The target is 4977_t:CDS:1 from Funneliformis, possibly a single domain of it.

Target sequence: MEPSNTNRKFQLEIVQQPIHARMSGFGEDKGRRPISPLPFVRLRILDGSKPINIDTIDAGLFILQASLHDSQTGLDVTSVNLIGEKFANGQKLEDTSGNLDIWFVYKDLSVRSEGQFFFEFNMICIGW

Starting nanobody, numbered sequentially along the chain: EVQLVESGGGLVQAGGSLRLSCVASGYSLKNQILAWYRQPPGNERDWVATIFDDLIQYADSVKGRFTVSRDNAKNTLYLQMNSLEPEDTATYYCWDIVVDLWGQGTLVTVSS

The two are predicted to dock like this:
């Protein structure tokens, strides 16, 4: 049976993506540095070009995986450089009119090595 | 009308303290992702601090000297700035990231 949501699109917008993530050197218990500022990501689910109403959707079933890439090489350096909680569950947050969007907030991300990086994100939908 | 308004800036001697306020009107700051940014004269806006729920994060340059907090009853975001240095001279802005709303800024000048 074809899903009724075949026209639905998942639009992720990265807000406050860090220009730089820096990490202090080796050999310290505190040799890692929190990524500053942490990225925030907004999910909109569109039916055609129009956002759907998410009031009844369990935002926690959306999980966003963060991966880290070296800005110079483009290589995925997640396994060697990204430390912390790389997965975030969706949360509903209100705009000024009380309408809801789904947001992903990372609370514990650090880098092991100094450098310039950018994030990529992969969304996992549980039971969708 | 929906707006954010910063206040509390001014001229202060190095080593001094200031407390900035950011008051929201027309909507609630509760459960928002809030940040302080600053723009030194002739430079780009730099991130200072973020607060969301129990998440509090500071730029390295202000860690240990600045404290961000929120009072939901007063619908106000605060930045307590201690041990001020001339390098802290900037216009300070609050930002509600969820709704992409900026205040107009409050000037902090730290003299040596």
């Amino acid at each position: 049976m074809e899903p009724s949501n075949t026209n639905r699109k998942f639009q992720l917008e990265i807000v406050q993506q860090p220009i730089h993530a820096r990490m202090s050197g080796f050999g310290e218990d505190k040799g890692r540095r929190p990524i500053s500022p942490l990225p925030f990501v907004r999910l909109r689910i569109l039916d055609g070009s129009k956002p759907i109403n998410i009031d009844t959707i369990d935002a926690g079933l959306f999980i966003l995986q963060a991966s880290l890439h070296d800005s110079q090489t483009g290589l995925d350096v997640t396994s060697v450089n990204l430390i912390g909680e790389k997965f975030a569950n969706g949360q509903k947050l209100e705009d000024t009119s009380g309408n809801l969007d789904i947001w992903f907030v990372y609370k514990d991300l650090s880098v092991r090595s100094e450098g310039q990086f950018f994030f990529e994100f992969n969304m996992i939908c549980i039971g969708w | 009308e929906v707006q954010l308004v910063e206040s509390g800036g001014g001229l202060v001697q190095a080593g001094g303290s200031l407390r900035l306020s950011c008051v929201a009107s027309g909507y609630s700051l509760k459960n928002q992702i809030l940040a302080w940014y600053r723009q030194p004269p002739g430079n780009e806006r730099d991130w200072v601090a973020t607060i969301f729920d129990d998440l509090i994060q500071y730029a390295d340059s202000v860690k240990g000297r600045f404290t961000v907090s929120r009072d939901n009853a007063k619908n106000t975001l605060y930045l307590q700035m201690n041990s001020l240095e001339p390098e802290d001279t900037a216009t300070y802005y609050c930002w509600d990231i969820v709704v992409d709303l900026w205040g107009q800024g409050t000037l902090v000048t730290v003299s040596s």

All structures and binding outcomes here are computed predictions, with nothing measured experimentally.

Problem: True or false: relative to the starting design, Thr50Asn, Leu55Ile and Trp95Ser are predicted to favor binding.

Solution: False; they are predicted to disfavor it. In CDR2, Asn50 still meets target Phe40, but Ile55 loses target Leu38, and binder Asp53 and Asp54 lose their salt bridges to target Lys107. In CDR3, the small Ser95 gives up tryptophan's contact with target Val15. Any of these losses could contribute.

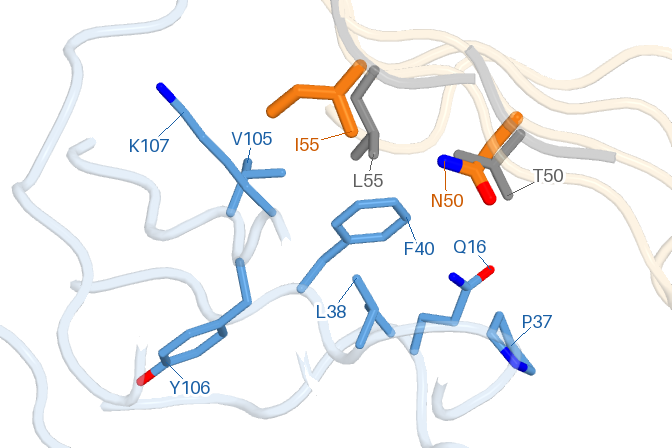
Leu55Ile and Thr50Asn near target Leu38, Phe40 and Lys107, with old side chains gray, new ones orange and target residues blue. In every panel, a dashed line is a polar contact in that particular model; a bond that most other predictions lack is treated as absent in the text.

Problem: How do Ile33His and Phe52Trp look for binding?

Solution: Poor; predicted binding deteriorates. Ile33 in CDR1 sits against target Phe40, Leu93 and Trp103, whereas histidine only grazes Leu93. Trp52 in CDR2 reaches this hydrophobic patch, but perhaps cannot offset a more polar neighbor. Binder Gln32 also loses its hydrogen bond to the target's Glu94 backbone.

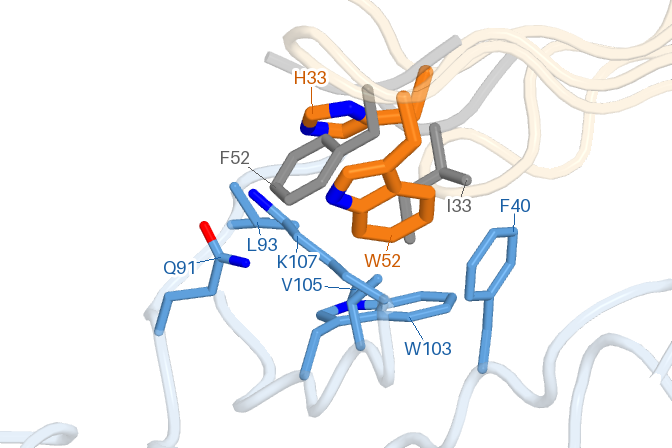
Phe52Trp and Ile33His near target Phe40, Leu93 and Trp103.

Problem: Determine whether the Gly26Leu, Leu55Val design retains, exceeds or falls short of the running best's predicted binding.

Solution: It falls short. Binder position 26 makes no lasting contact either way. Val55, like isoleucine, keeps target Lys107 but loses Leu38, suggesting that side chains branched close to the backbone fit poorly here.

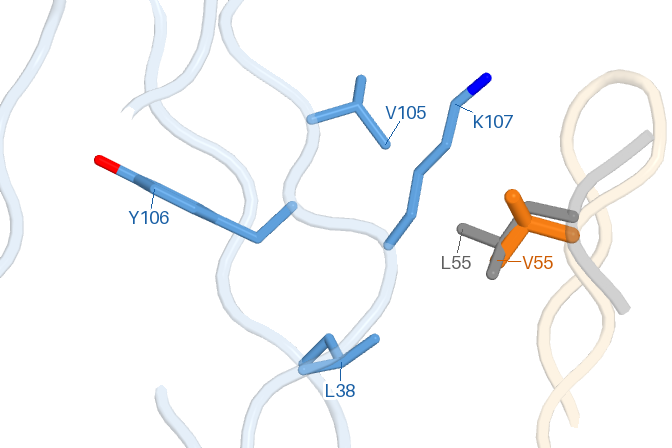
Leu55Val near target Leu38 and Lys107.

Problem: What is the expected outcome of Tyr27Thr, Phe52Gln and Leu55Glu?

Solution: Probably greatly diminished binding. In the running best, Tyr27 touches target Thr96, Phe52 covers target Gln91, Leu93 and Val105, and Leu55 meets target Leu38 and Lys107. The new design cannot be placed reliably, so lost hydrophobic packing is only a plausible explanation.

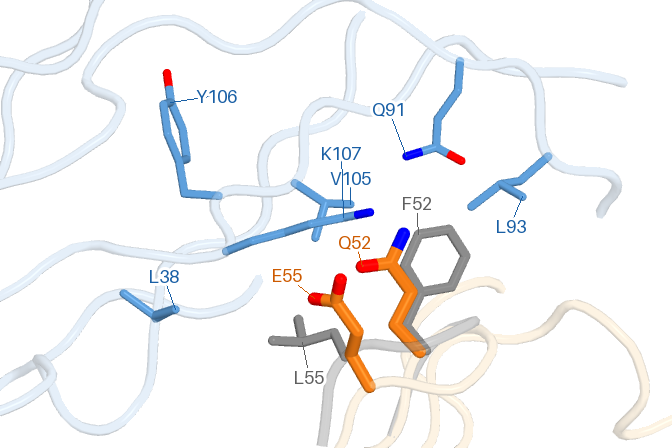
Phe52Gln and Leu55Glu with target Leu38, Leu93 and Val105.

Problem: Is the Asp53Ser, Gln57Leu design predicted to improve on the running best?

Solution: No, it is a large step backward. Gln57 in CDR2 hydrogen-bonds to the target backbone at Ile35 and Leu38; leucine still touches Leu38, but its side chain cannot form those bonds. Both salt bridges to target Lys107 also disappear, as does binder Leu55's contact with target Leu38.

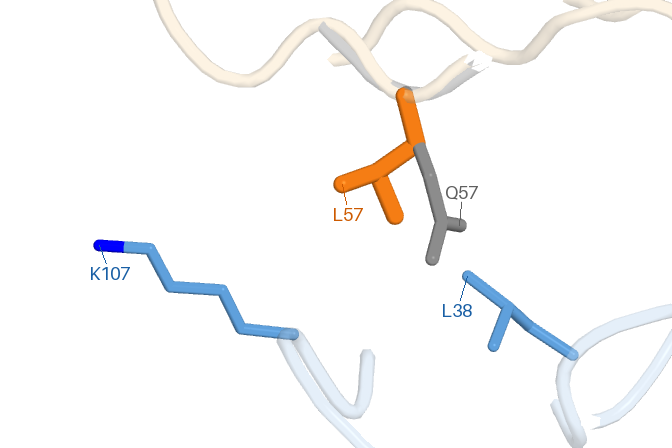
Gln57Leu near target Leu38 and Lys107, with the old binder overlaid on the new pose.

Problem: True or false: Tyr27Trp, Asn31Met and Tyr58Lys are predicted to favor binding over the running best.

Solution: False; modelled binding weakens. Trp27 keeps target Thr96, Lys58 brushes target Ser36 as tyrosine does, and Met31 loses a marginal contact with target Leu93. Binder Asp53 loses its salt bridge, but the contacts reveal no clear cause.

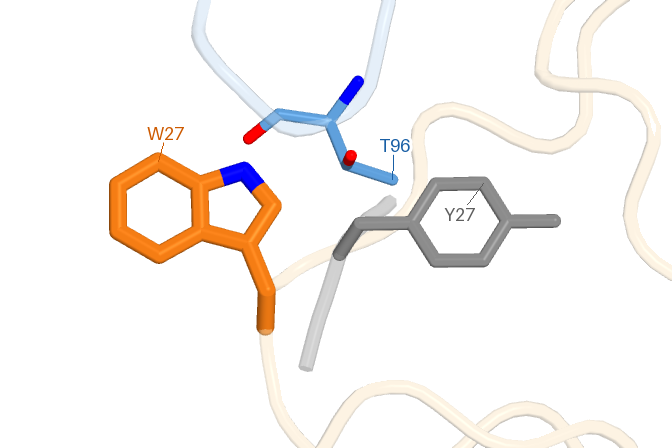
Tyr27Trp beside target Thr96.

Problem: How do Gln32Arg and Asp53Glu look for binding?

Solution: Poor; computed binding declines. Arg32 preserves the hydrogen bond to target Glu94, and Glu53 the salt bridge to target Lys107. However, binder Ile33 parts from target Trp103, so the longer side chains may disturb nearby packing.

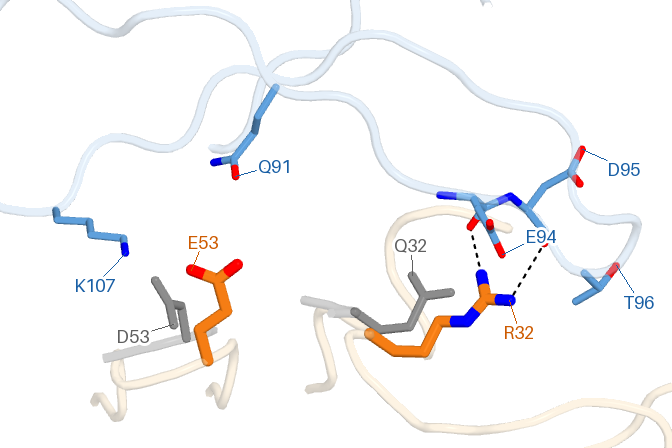
Gln32Arg and Asp53Glu near target Glu94 and Lys107.

Problem: Determine whether the Leu55Trp, Tyr58Leu, Ile97Val design retains, exceeds or falls short of the running best's predicted binding.

Solution: It exceeds it, and all three replacements carry forward into a new running best. Trp55 keeps target Leu38 and Lys107 and adds a hydrogen bond to the latter's backbone. Val97 retains isoleucine's contacts with target Val15, Phe40 and Trp103, while Leu58 drops a faint one with target Ser36. Tryptophan's broad ring and added bond may outweigh the loss of both salt bridges to target Lys107, though its effect is not isolated.

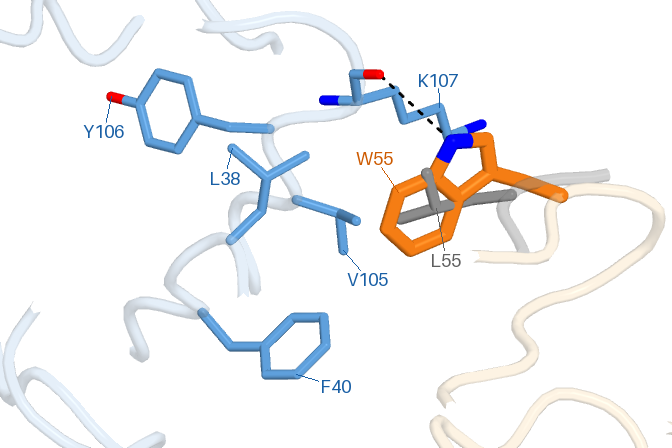
Leu55Trp near target Leu38, Tyr106 and Lys107.

Problem: What is the expected outcome of Tyr27Thr, Gln57Glu and Trp95Ser?

Solution: Probably much weaker binding than the running best, with no dependable pose to inspect. The replacements remove rings that rest on target Thr96, Val15 and Gln16. Glutamate also lacks glutamine's side-chain hydrogen-bond donor, which may matter beside the target backbone at Ile35 and Leu38.

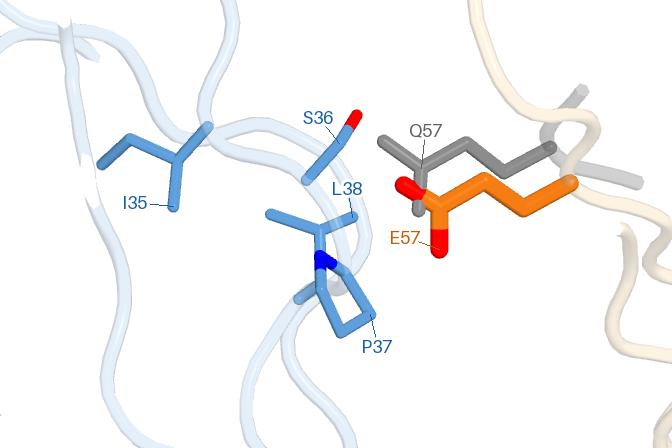
Gln57Glu with target Ile35, Ser36, Pro37 and Leu38.

Problem: Is the Ile33Trp, Trp55Asp, Val98Lys design predicted to be an improvement on the running best?

Solution: No, it is a major setback, and its placement is uncertain. Binder Ile33 and Val98 share target Leu93 and Trp103, a nonpolar surface that may tolerate neither extra bulk nor charge. Asp55 also removes the ring lying against target Leu38 and Lys107.

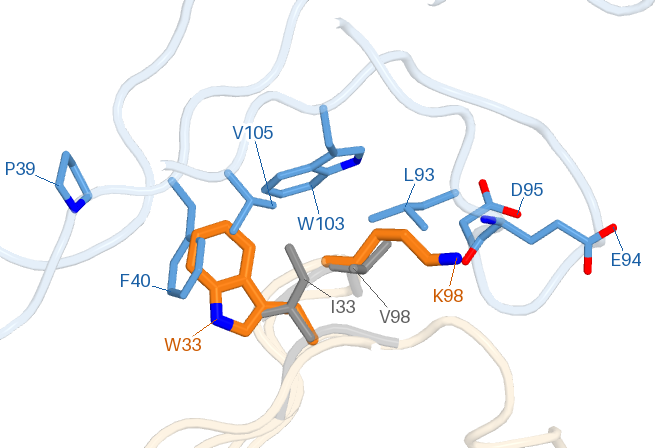
Ile33Trp and Val98Lys, overlaid on the earlier design's pose, near target Phe40, Leu93 and Trp103.

Problem: True or false: relative to the running best, Tyr27Phe, Ile33Leu and Ala59Gly are expected to favor binding.

Solution: False; they are expected to disfavor it. Phe27 still meets target Thr96, Leu33 keeps isoleucine's partners and adds target Val105, and Gly59 loses only a glancing touch on target Ser36. These contacts do not explain the decline.

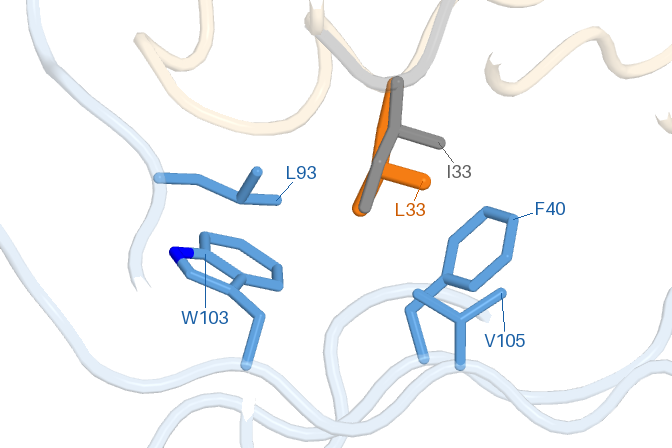
Ile33Leu near target Phe40, Leu93, Trp103 and Val105.

Problem: How do Tyr27Gln and Ile33Tyr look for binding?

Solution: Very poor; predicted binding deteriorates sharply. Gln27 removes the ring next to target Thr96, and Tyr33 may be the wrong shape for isoleucine's place against target Phe40, Leu93 and Trp103. Without a trustworthy pose, both explanations remain tentative.

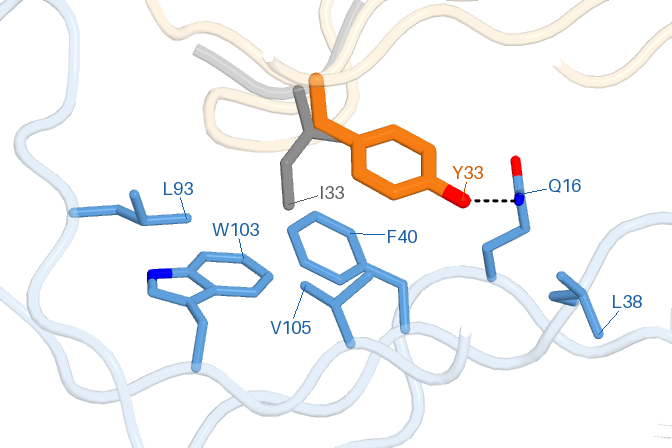
Ile33Tyr with target Phe40, Leu93 and Trp103.

Problem: Determine whether the Ile33Leu, Phe52Tyr, Val98Thr design retains, exceeds or falls short of the running best's modelled binding.

Solution: It falls far short, and no reliable complex emerges. All three original side chains touch target Leu93. Tyr52 and Thr98 each add a hydroxyl that could be costly to bury there, although Leu33 may share the blame.

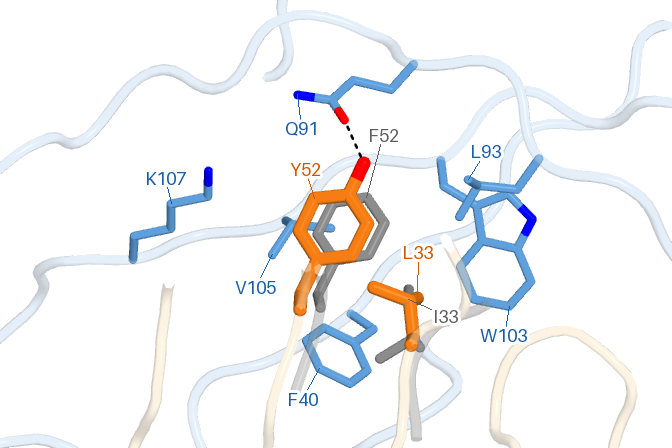
Ile33Leu and Phe52Tyr with target Phe40, Leu93 and Val105.

Problem: What is the expected outcome of Tyr27Lys, Phe52Thr and Val98Ile?

Solution: Probably severely diminished binding. The binder loses rings facing target Thr96, Leu93 and Val105, while Ile98 adds bulk where valine meets target Leu93 and Trp103. Disrupted packing is a reasonable guess, but the new contacts are too uncertain to read.

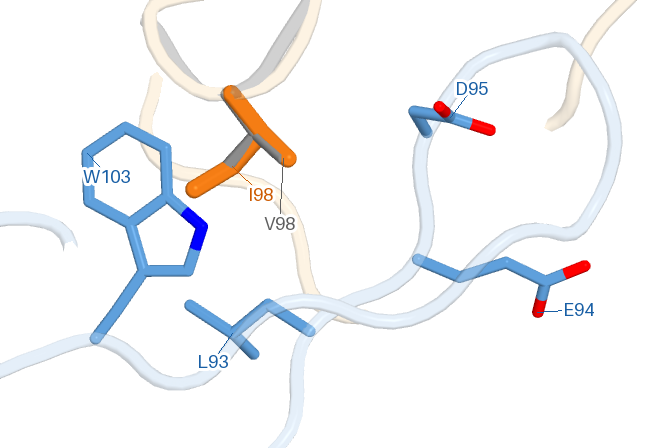
Val98Ile with target Leu93 and Trp103.

Problem: Is the Trp55Leu, Gln57Glu design predicted to improve on the running best?

Solution: No, it is a step backward. Leu55 touches target Lys107 but loses Leu38 and the backbone hydrogen bond. Glu57 stays against target Leu38 without glutamine's bonds to the backbone. Binder Asp54 regains its salt bridge to target Lys107, apparently too little compensation.

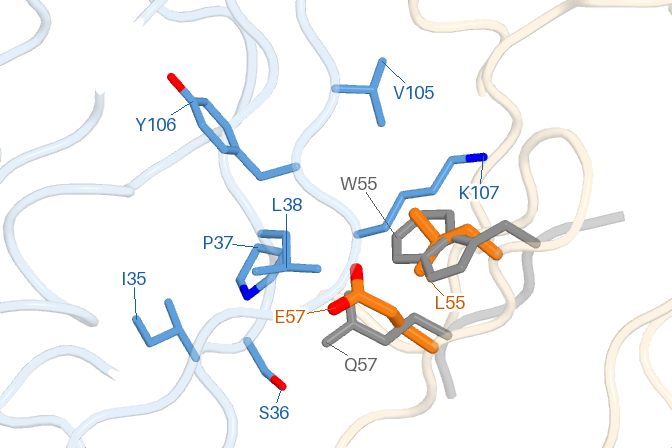
Trp55Leu and Gln57Glu near target Ile35, Leu38 and Lys107.

Problem: True or false: relative to the running best, Val97Gly and Val99Asn are predicted to favor binding.

Solution: True, and both CDR3 replacements are kept. Asn99 retains valine's contacts with target Asp95 and Thr96 and adds a hydrogen bond to the Thr96 backbone. Gly97 only skims target Val15, Phe40 and Trp103, but binder Trp95 now reaches Phe40, and binder Thr50 hydrogen-bonds to target Gln16. Glycine may let its neighbors settle closer, though neither replacement is tested alone.

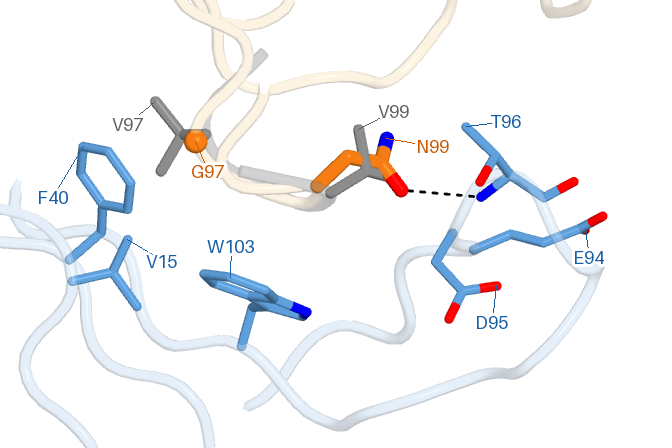
Val99Asn and Val97Gly near target Phe40, Asp95, Thr96 and Trp103.

The best design overall carries Leu55Trp, Tyr58Leu, Ile97Gly and Val99Asn. It is predicted to bind better than the start, and its interface is modelled with confidence.

Final sequence: EVQLVESGGGLVQAGGSLRLSCVASGYSLKNQILAWYRQPPGNERDWVATIFDDWIQLADSVKGRFTVSRDNAKNTLYLQMNSLEPEDTATYYCWDGVNDLWGQGTLVTVSS

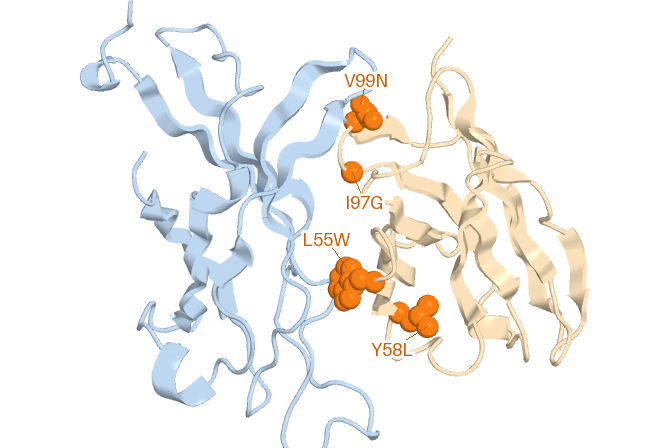
The whole final complex, with the target pale blue, the binder pale orange and side chains that differ from the start as orange spheres.

For this target, the predictions favor a binder that covers the nonpolar strand surface of Val15, Phe40, Leu93, Trp103 and Val105. The binder does so with aliphatic Ile33 and Val98 and aromatic Phe52 and Trp95, while its position 97 can be as small as glycine, at least alongside Asn99. At the edges, binder Tyr27 rests on target Thr96, and framework Trp47 on target Ser36 and Pro37.

The predictions also favor hydrogen bonds to the target backbone, made by the binder's large aromatic Trp55 and its amide-bearing Gln32, Gln57 and Asn99. Both improvements add such a bond, whereas the salt bridges to target Lys107 appear expendable when Trp55 is present.

Because every design combines replacements, what to avoid is inferred. On the binder, the predictions discourage polar or charged groups at 33, 52 and 98, smaller or acidic side chains at 55, and loss of the amide at 57 or the ring at 95. Even conservative replacements of its Tyr27 or Ile33 appear only in designs with weaker predicted binding.